Side-chain preferences of a minibinder against a Variovorax receiver domain protein

The binder covered a patch of loops and neighbouring helices on a response regulator receiver domain-containing protein from Variovorax. The loops presented a phenylalanine, a tyrosine and exposed backbone, while the helices supplied both aliphatic and charged side chains.

Target sequence: MSLVTILVEDNQAIRENLLAAMDELTDLDVVATAETAAQAACALDAYSQSWDLAVVDLFLKQGSGLTVLKACQERPPDRHVLVLTNYPTPDIRRRCMDLGADAVFDKSTELEAFFDRCNDYARETSRRRQTQPARAPVMTPRAF

Starting design, a 70-residue minibinder: SRAEHQELMDFYVMVFNSLQPIMREKLTEEEYEEFTARAEGLVARYNAGDVSALDDFQDLMRDLIAALNR

The two are predicted to dock like this:
């Protein structure tokens, strides 16, 4: 079972490389990408009943990844937020963890650890879904 | 809100300050001084009530990351 994933990354070349690597190396289903904090908020809302993982860069085209982290701070324990960013100094890592990120990874030196974490979550989610009862009854769409 | 704006400014200042050792390692002295002057000017604009300085600080951070990555 693939992990429903939202990727917040504004650099096109980096985003394309990450998508290709995730497709090859992980069991993620990247359902949306966002280049701005506003686009990220829209994607999180559009997938509010289904997203499992948000991958967030702090340095976005418009707005801050900080805003995205705050929007995700209160969430069920089976929803995960990973920060993948340039130059995550100790102070930056601490601030992200205080805002509820599950972990912080350096894009240039920690990609292997990032992919390993994604795969751990995918395995965890697959086990959980295999043991869950039939589909939840709350699926009257909010079509209004 | 004022509290949300202040929290974001504090975050940008923290990020900028935490990057200074990397800036000293990777930037020319002229580049380091230029980025520092931009950040100081944005803090001053914000303290004078110009909240658009927040968007300009995000632009500074993107420019800084690009400079550090070259």
């Amino acid at each position: 079972m693939s992990l429903v994933t939202i990727l917040v990354e504004d650099n096109q070349a980096i985003r394309e490389n990450l998508l290709a690597a995730m497709d090859e190396l992980t069991d993620l289903d990247v359902v949306a990408t966002a280049e701005t904090a506003a686009q990220a908020a829209c994607a999180l809302d559009a997938y509010s009943q289904s997203w499992d993982l948000a991958v967030v860069d702090l340095f976005l085209k418009q707005g801050s990844g900080l805003t995205v982290l705050k929007a995700c701070q209160e969430r069920p324990p089976d929803r995960h937020v990973l920060v993948l960013t340039n130059y995550p100094t100790p102070d930056i890592r601490r601030r992200c963890m205080d805002l509820g990120a599950d972990a912080v990874f350096d894009k240039s030196t920690e990609l292997e650890a990032f992919f390993d974490r994604c795969n751990d979550y995918a395995r965890e989610t697959s086990r959980r879904r295999q043991t869950q009862p039939a589909r939840a009854p709350v699926m009257t769409p909010r079509a209004f | 809100s004022r509290a949300e704006h202040q929290e974001l400014m504090d975050f940008y200042v923290m990020v900028f300050n935490s990057l200074q050792p990397i800036m000293r390692e990777k930037l020319t002295e002229e580049e380091y001084e230029e980025f520092t002057a931009r950040a100081e000017g944005l803090v001053a604009r914000y303290n004078a009530g110009d909240v658009s300085a927040l968007d300009d600080f995000q632009d500074l951070m993107r420019d800084l990351i690009a400079a550090l990555n070259r």

Binder helix 1 ran from target Lys70 and Arg95 across Ile92 to Tyr87, and helix 3 lay against the loops bearing target Phe59 and Tyr87. All structures and outcomes here were computed, and only experiments could confirm them.

The first candidate carried Leu68→Trp in binder helix 3, where leucine rested against target Tyr87 and hydrogen-bonded to it through the backbone. Predicted affinity decreased sharply from the starting design. The binder could no longer be placed reliably, perhaps because the indole was too bulky there.

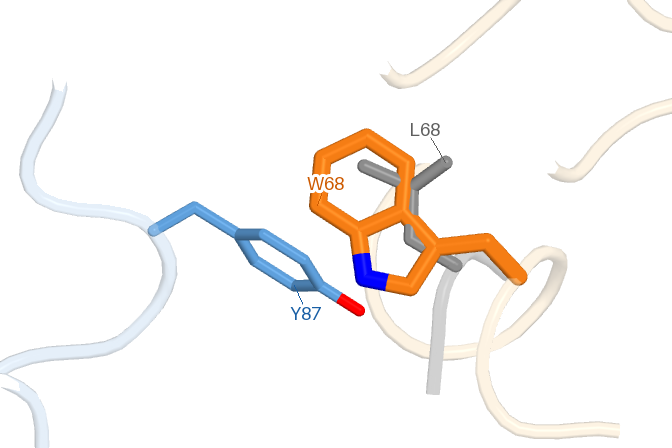
Leu68→Trp laid onto the earlier pose beside target Tyr87, with the old side chain gray, the new one orange and target residues blue. The close-ups each come from a single predicted structure, whose polar contacts are dashed; a bond that most other predictions lack is treated as absent in the text.

Leu8→Trp and Phe11→Ile came together in helix 1. Leu8 only grazed target Ser64 and Leu66, whereas Phe11 packed against Leu66 and Arg95. The pair scored below the starting design. Trp8 reached target Leu66, Thr67 and Lys70, but Ile11 kept only Arg95, and contacts shifted further along the helix. Neither substitution could be blamed separately.

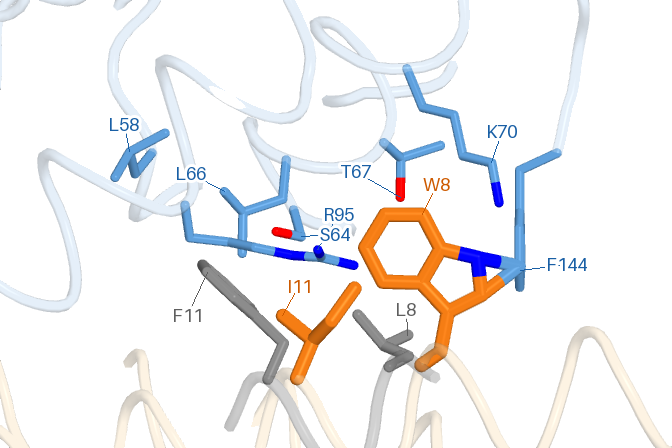
Leu8→Trp and Phe11→Ile near target Leu66, Thr67, Lys70 and Arg95.

Asp56→Glu lengthened a helix 3 side chain that had no lasting contact with the target. It was predicted to be tolerated, with essentially no change, and the starting design remained the running best. Glutamate likewise stayed off the target, although binder Gln58 picked up target Gln62.

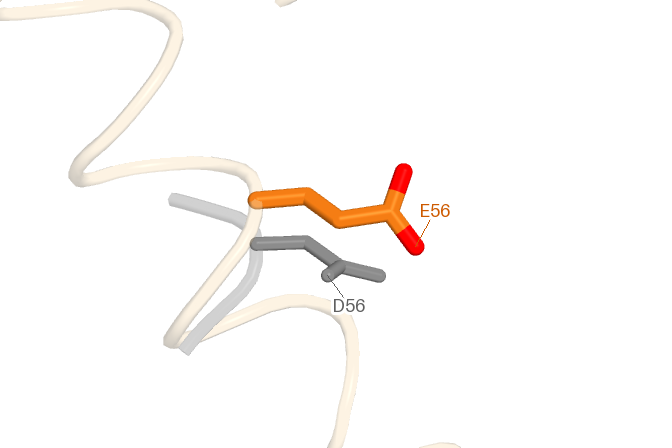
Asp56→Glu, with no target residue close enough to draw.

Ile65→Thr altered a residue nestled against target Phe59, Asn86 and Tyr87. Predicted affinity decreased, and no dependable binding arrangement emerged. The smaller, more polar threonine probably covered the aromatic rings less well.

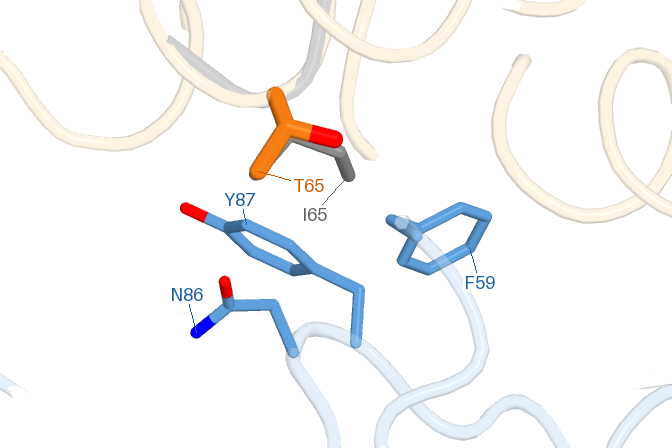
Ile65→Thr laid onto the earlier pose, with target Phe59, Asn86 and Tyr87.

Gln58→Asn shortened an amide side chain that hydrogen-bonded to the backbone of target Leu60 and Gly63 and leaned on Gly63. Predicted affinity increased greatly, making this candidate the running best. Asn58 kept only the Leu60 bond, while binder Phe11 gained target Leu58. A shorter side chain may have reached the loop with less flexibility to lose and let the helices settle closer.

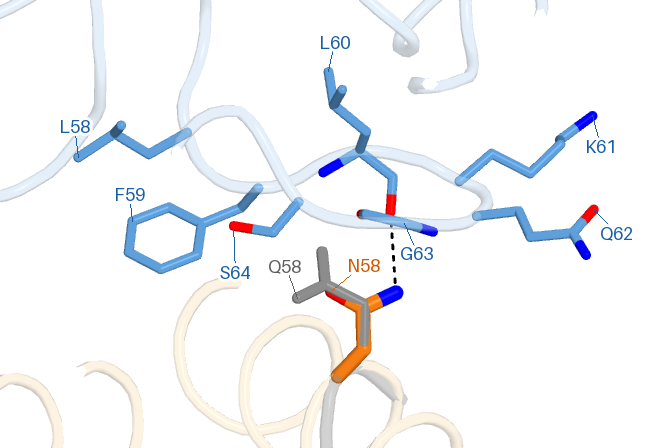
Gln58→Asn beside the target loop from Leu58 to Ser64.

With Asn58 carried forward, Leu8→Thr replaced the leucine at the fringe of target Ser64 and Leu66. The candidate scored below the running best. Thr8 made no persistent contact and binder Phe11 lost target Leu58, suggesting that leucine helped position its neighbour or better stabilized the helix.

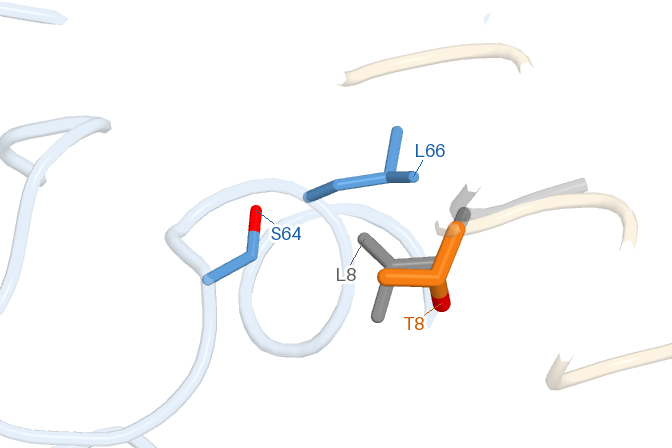
Leu8→Thr near target Ser64 and Leu66.

Leu68→His put an imidazole in place of the leucine lying against target Tyr87. This was predicted to be severely damaging, and the binder's placement became uncertain. As with tryptophan, a rigid ring may have fitted poorly where an aliphatic chain had sat.

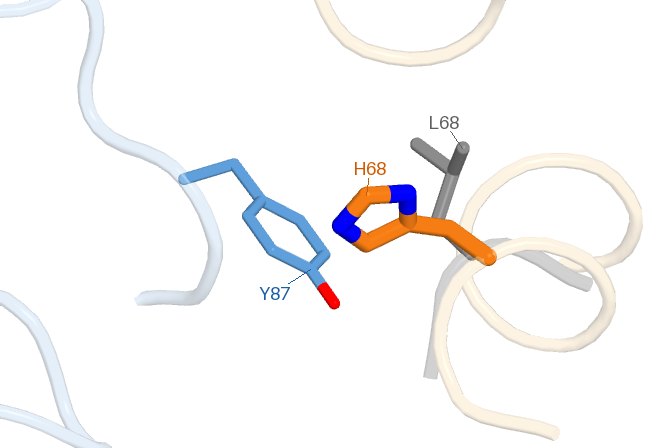
Leu68→His beside target Tyr87.

Phe11→Ile, now on its own, removed the ring that touched target Leu58, Leu66 and Arg95. A large decrease in predicted affinity followed. Ile11 retained Leu66 and Arg95 but not Leu58, and binder Met14 lost target Ile92. The shorter, branched side chain apparently could not fill the same space.

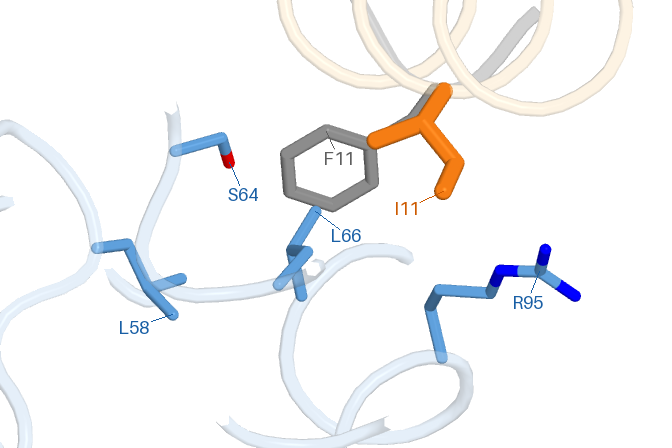
Phe11→Ile among target Leu58, Ser64, Leu66 and Arg95.

Ile65→Phe introduced a ring where isoleucine met target Phe59, Asn86 and Tyr87. It scored below the running best. Phe65 kept those partners, but helix 1 contacts shifted: binder Phe11 traded target Leu58 for Phe59, binder Tyr12 also reached Phe59, and binder Leu8 met target Ser64. The extra bulk may have changed how the binder sat, though the contacts alone did not explain the loss.

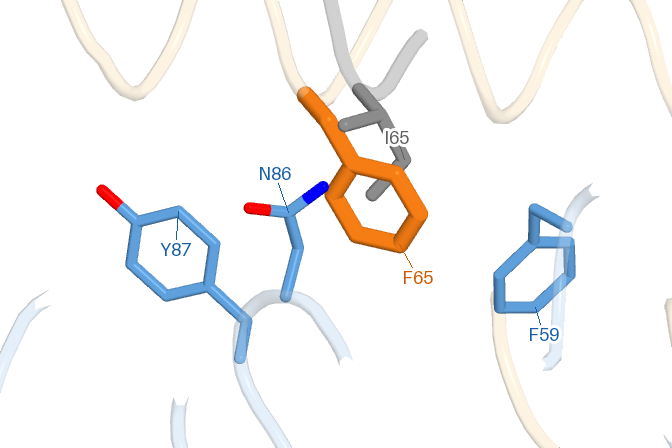
Ile65→Phe with target Phe59, Asn86 and Tyr87.

Ile65→Thr was tried again, this time alongside Asn58, at the same site against target Phe59, Asn86 and Tyr87. Predicted affinity decreased steeply, again without a trustworthy model of the complex. Together with the phenylalanine result, this suggested a need for a medium-sized nonpolar side chain.

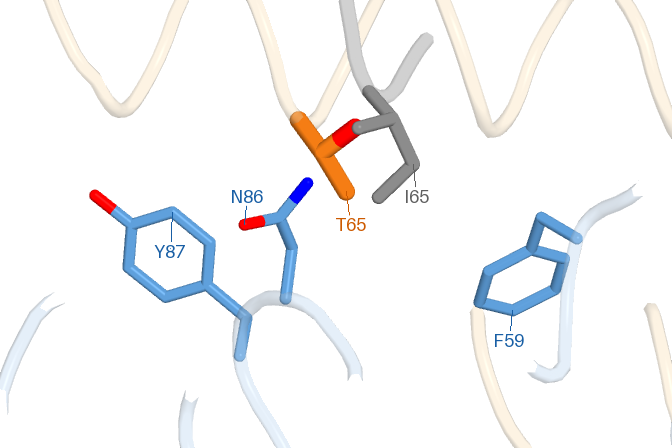
Ile65→Thr beside target Phe59, Asn86 and Tyr87.

Ser18→Tyr enlarged a helix 1 residue that touched and hydrogen-bonded to target Thr89. The candidate scored far below the running best and had no well-defined position on the target. Tyrosine carries its hydroxyl much farther out, and there was probably no room for the ring.

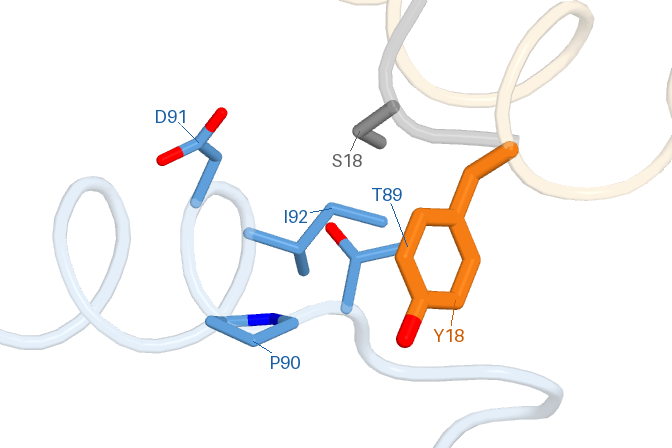
Ser18→Tyr near target Thr89, Pro90, Asp91 and Ile92.

Met14→Trp exchanged a flexible chain lying across target Asp91, Ile92 and Arg95 for an indole. The substitution was predicted to be highly damaging. No reliable complex was obtained, plausibly because tryptophan could not mould itself to the target helix as methionine did.

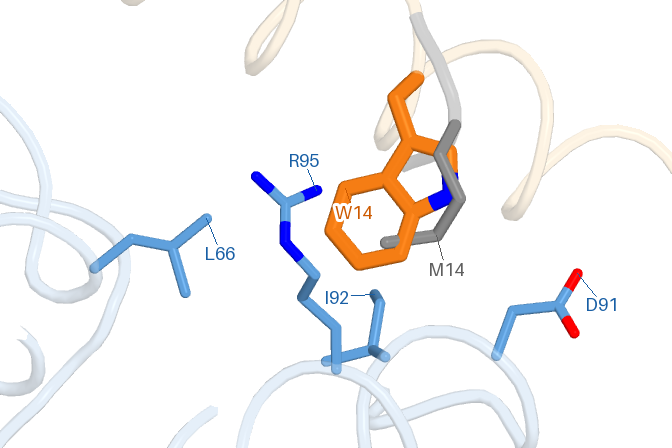
Met14→Trp with target Leu66, Asp91, Ile92 and Arg95.

Leu19→Met changed a helix 1 residue in contact with target Tyr87. Predicted affinity increased, and Met19 joined Asn58 in the running best. Methionine touched the same tyrosine, while a hydrogen bond from binder Lys26 to it disappeared. Longer reach may have improved the fit, but the contacts gave no clear explanation.

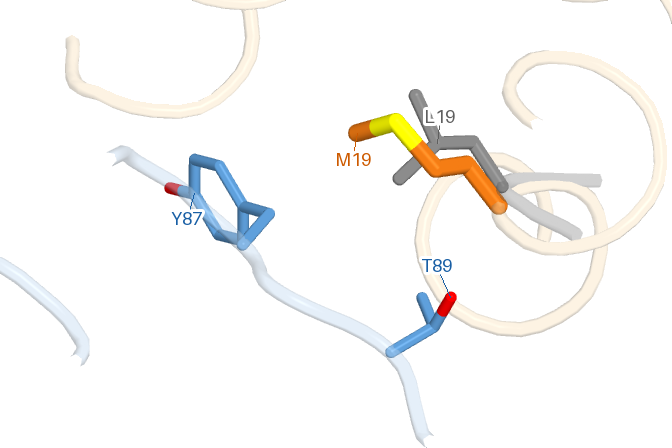
Leu19→Met near target Tyr87 and Thr89.

Glu7→Tyr removed the carboxylate that formed salt bridges with target Lys70 and Arg95. This candidate scored below the running best. The binder adopted a different pose, with Tyr7 against target Asn86 and Tyr87, so the charge pairing had probably helped hold helix 1 in register.

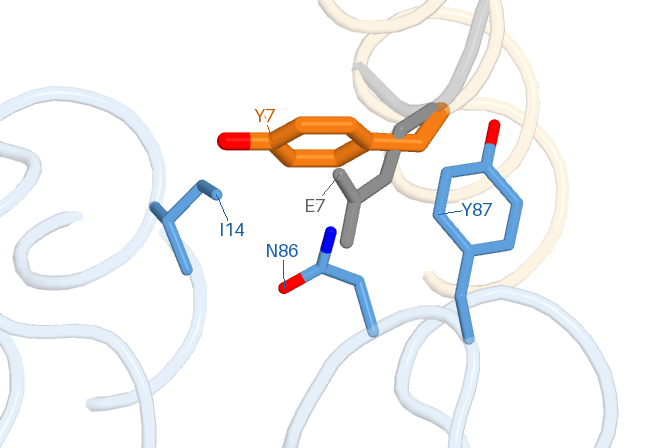
Glu7→Tyr with the old binder laid onto the new pose, near target Ile14, Asn86 and Tyr87.

Phe11→Thr was paired with the reversion Met19→Leu. Phe11 had contacted target Leu58, Leu66 and Arg95, and Met19 target Tyr87. Together they decreased predicted affinity greatly. Thr11 kept Leu66 and hydrogen-bonded to Arg95, Leu19 still met Tyr87, and binder Met14 lost target Ile92. Both substitutions may have contributed, given the earlier single changes at these positions.

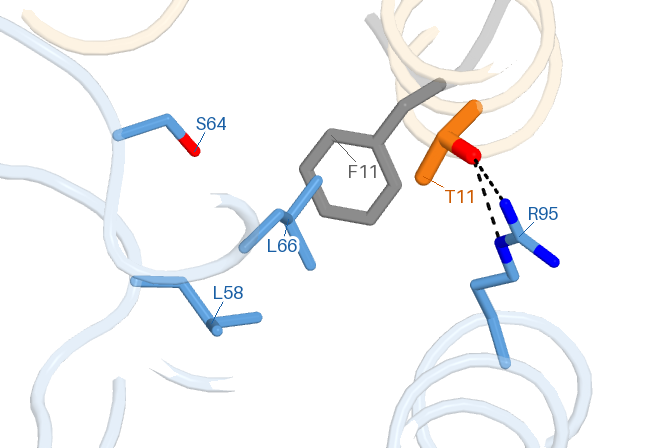
Phe11→Thr among target Leu58, Ser64, Leu66 and Arg95.

Met19→Tyr and Leu68→Met changed residues that approached target Tyr87 from helices 1 and 3. The combination scored above the running best and replaced it. Tyr19 hydrogen-bonded to the backbone of target Asn86 and Tyr87 and packed against Tyr87, Thr89 and Ile92, while Met68 preserved leucine's contacts. Binder Phe11 and Tyr12 gained target Phe59, and binder Lys26 settled against Tyr87; Phe11 lost target Leu58, and binder Ser18 lost target Asp91. Tyrosine's ability to combine packing with hydrogen bonding offered a likely reason, although neither substitution was tested alone.

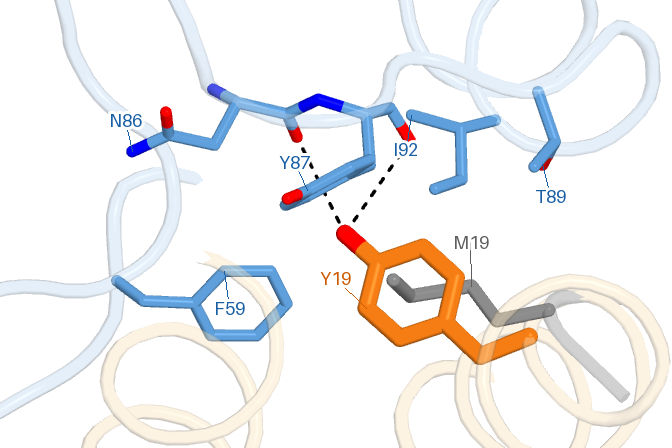
Met19→Tyr with target Phe59, Asn86, Tyr87, Thr89 and Ile92.

The best design overall carried Leu19→Tyr, Gln58→Asn and Leu68→Met relative to the start. It scored far above the starting design, and its interface was predicted with confidence.

Final sequence: SRAEHQELMDFYVMVFNSYQPIMREKLTEEEYEEFTARAEGLVARYNAGDVSALDDFNDLMRDLIAAMNR

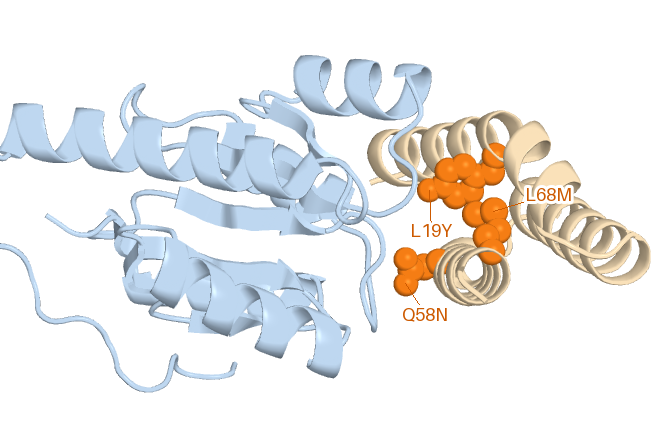
The whole final complex, with the target pale blue, the binder pale orange and side chains that differ from the start as orange spheres.

The predictions favored a binder that enclosed target Phe59, Tyr87 and Ile92 with closely sized, mostly nonpolar side chains. On helix 1, that meant phenylalanine at 11, flexible methionine at 14 and a long side chain at 19, either methionine or, together with Met68, tyrosine. On helix 3, it meant isoleucine at 65 and leucine or methionine at 68. The preferred polar anchors were Glu7 against target Lys70 and Arg95, a small Ser18 against target Thr89, and the short amide of Asn58 against the backbone of target Leu60. Binder Val15, Ile22, Met61, Asn69 and Arg62, which paired with target Asp10, also lined the interface but were never varied. The predictions disfavored rings at 14, 18, 65 and 68, smaller branched residues at 11, threonine at 8 or 65, and exchanging the acid at 7 for tyrosine.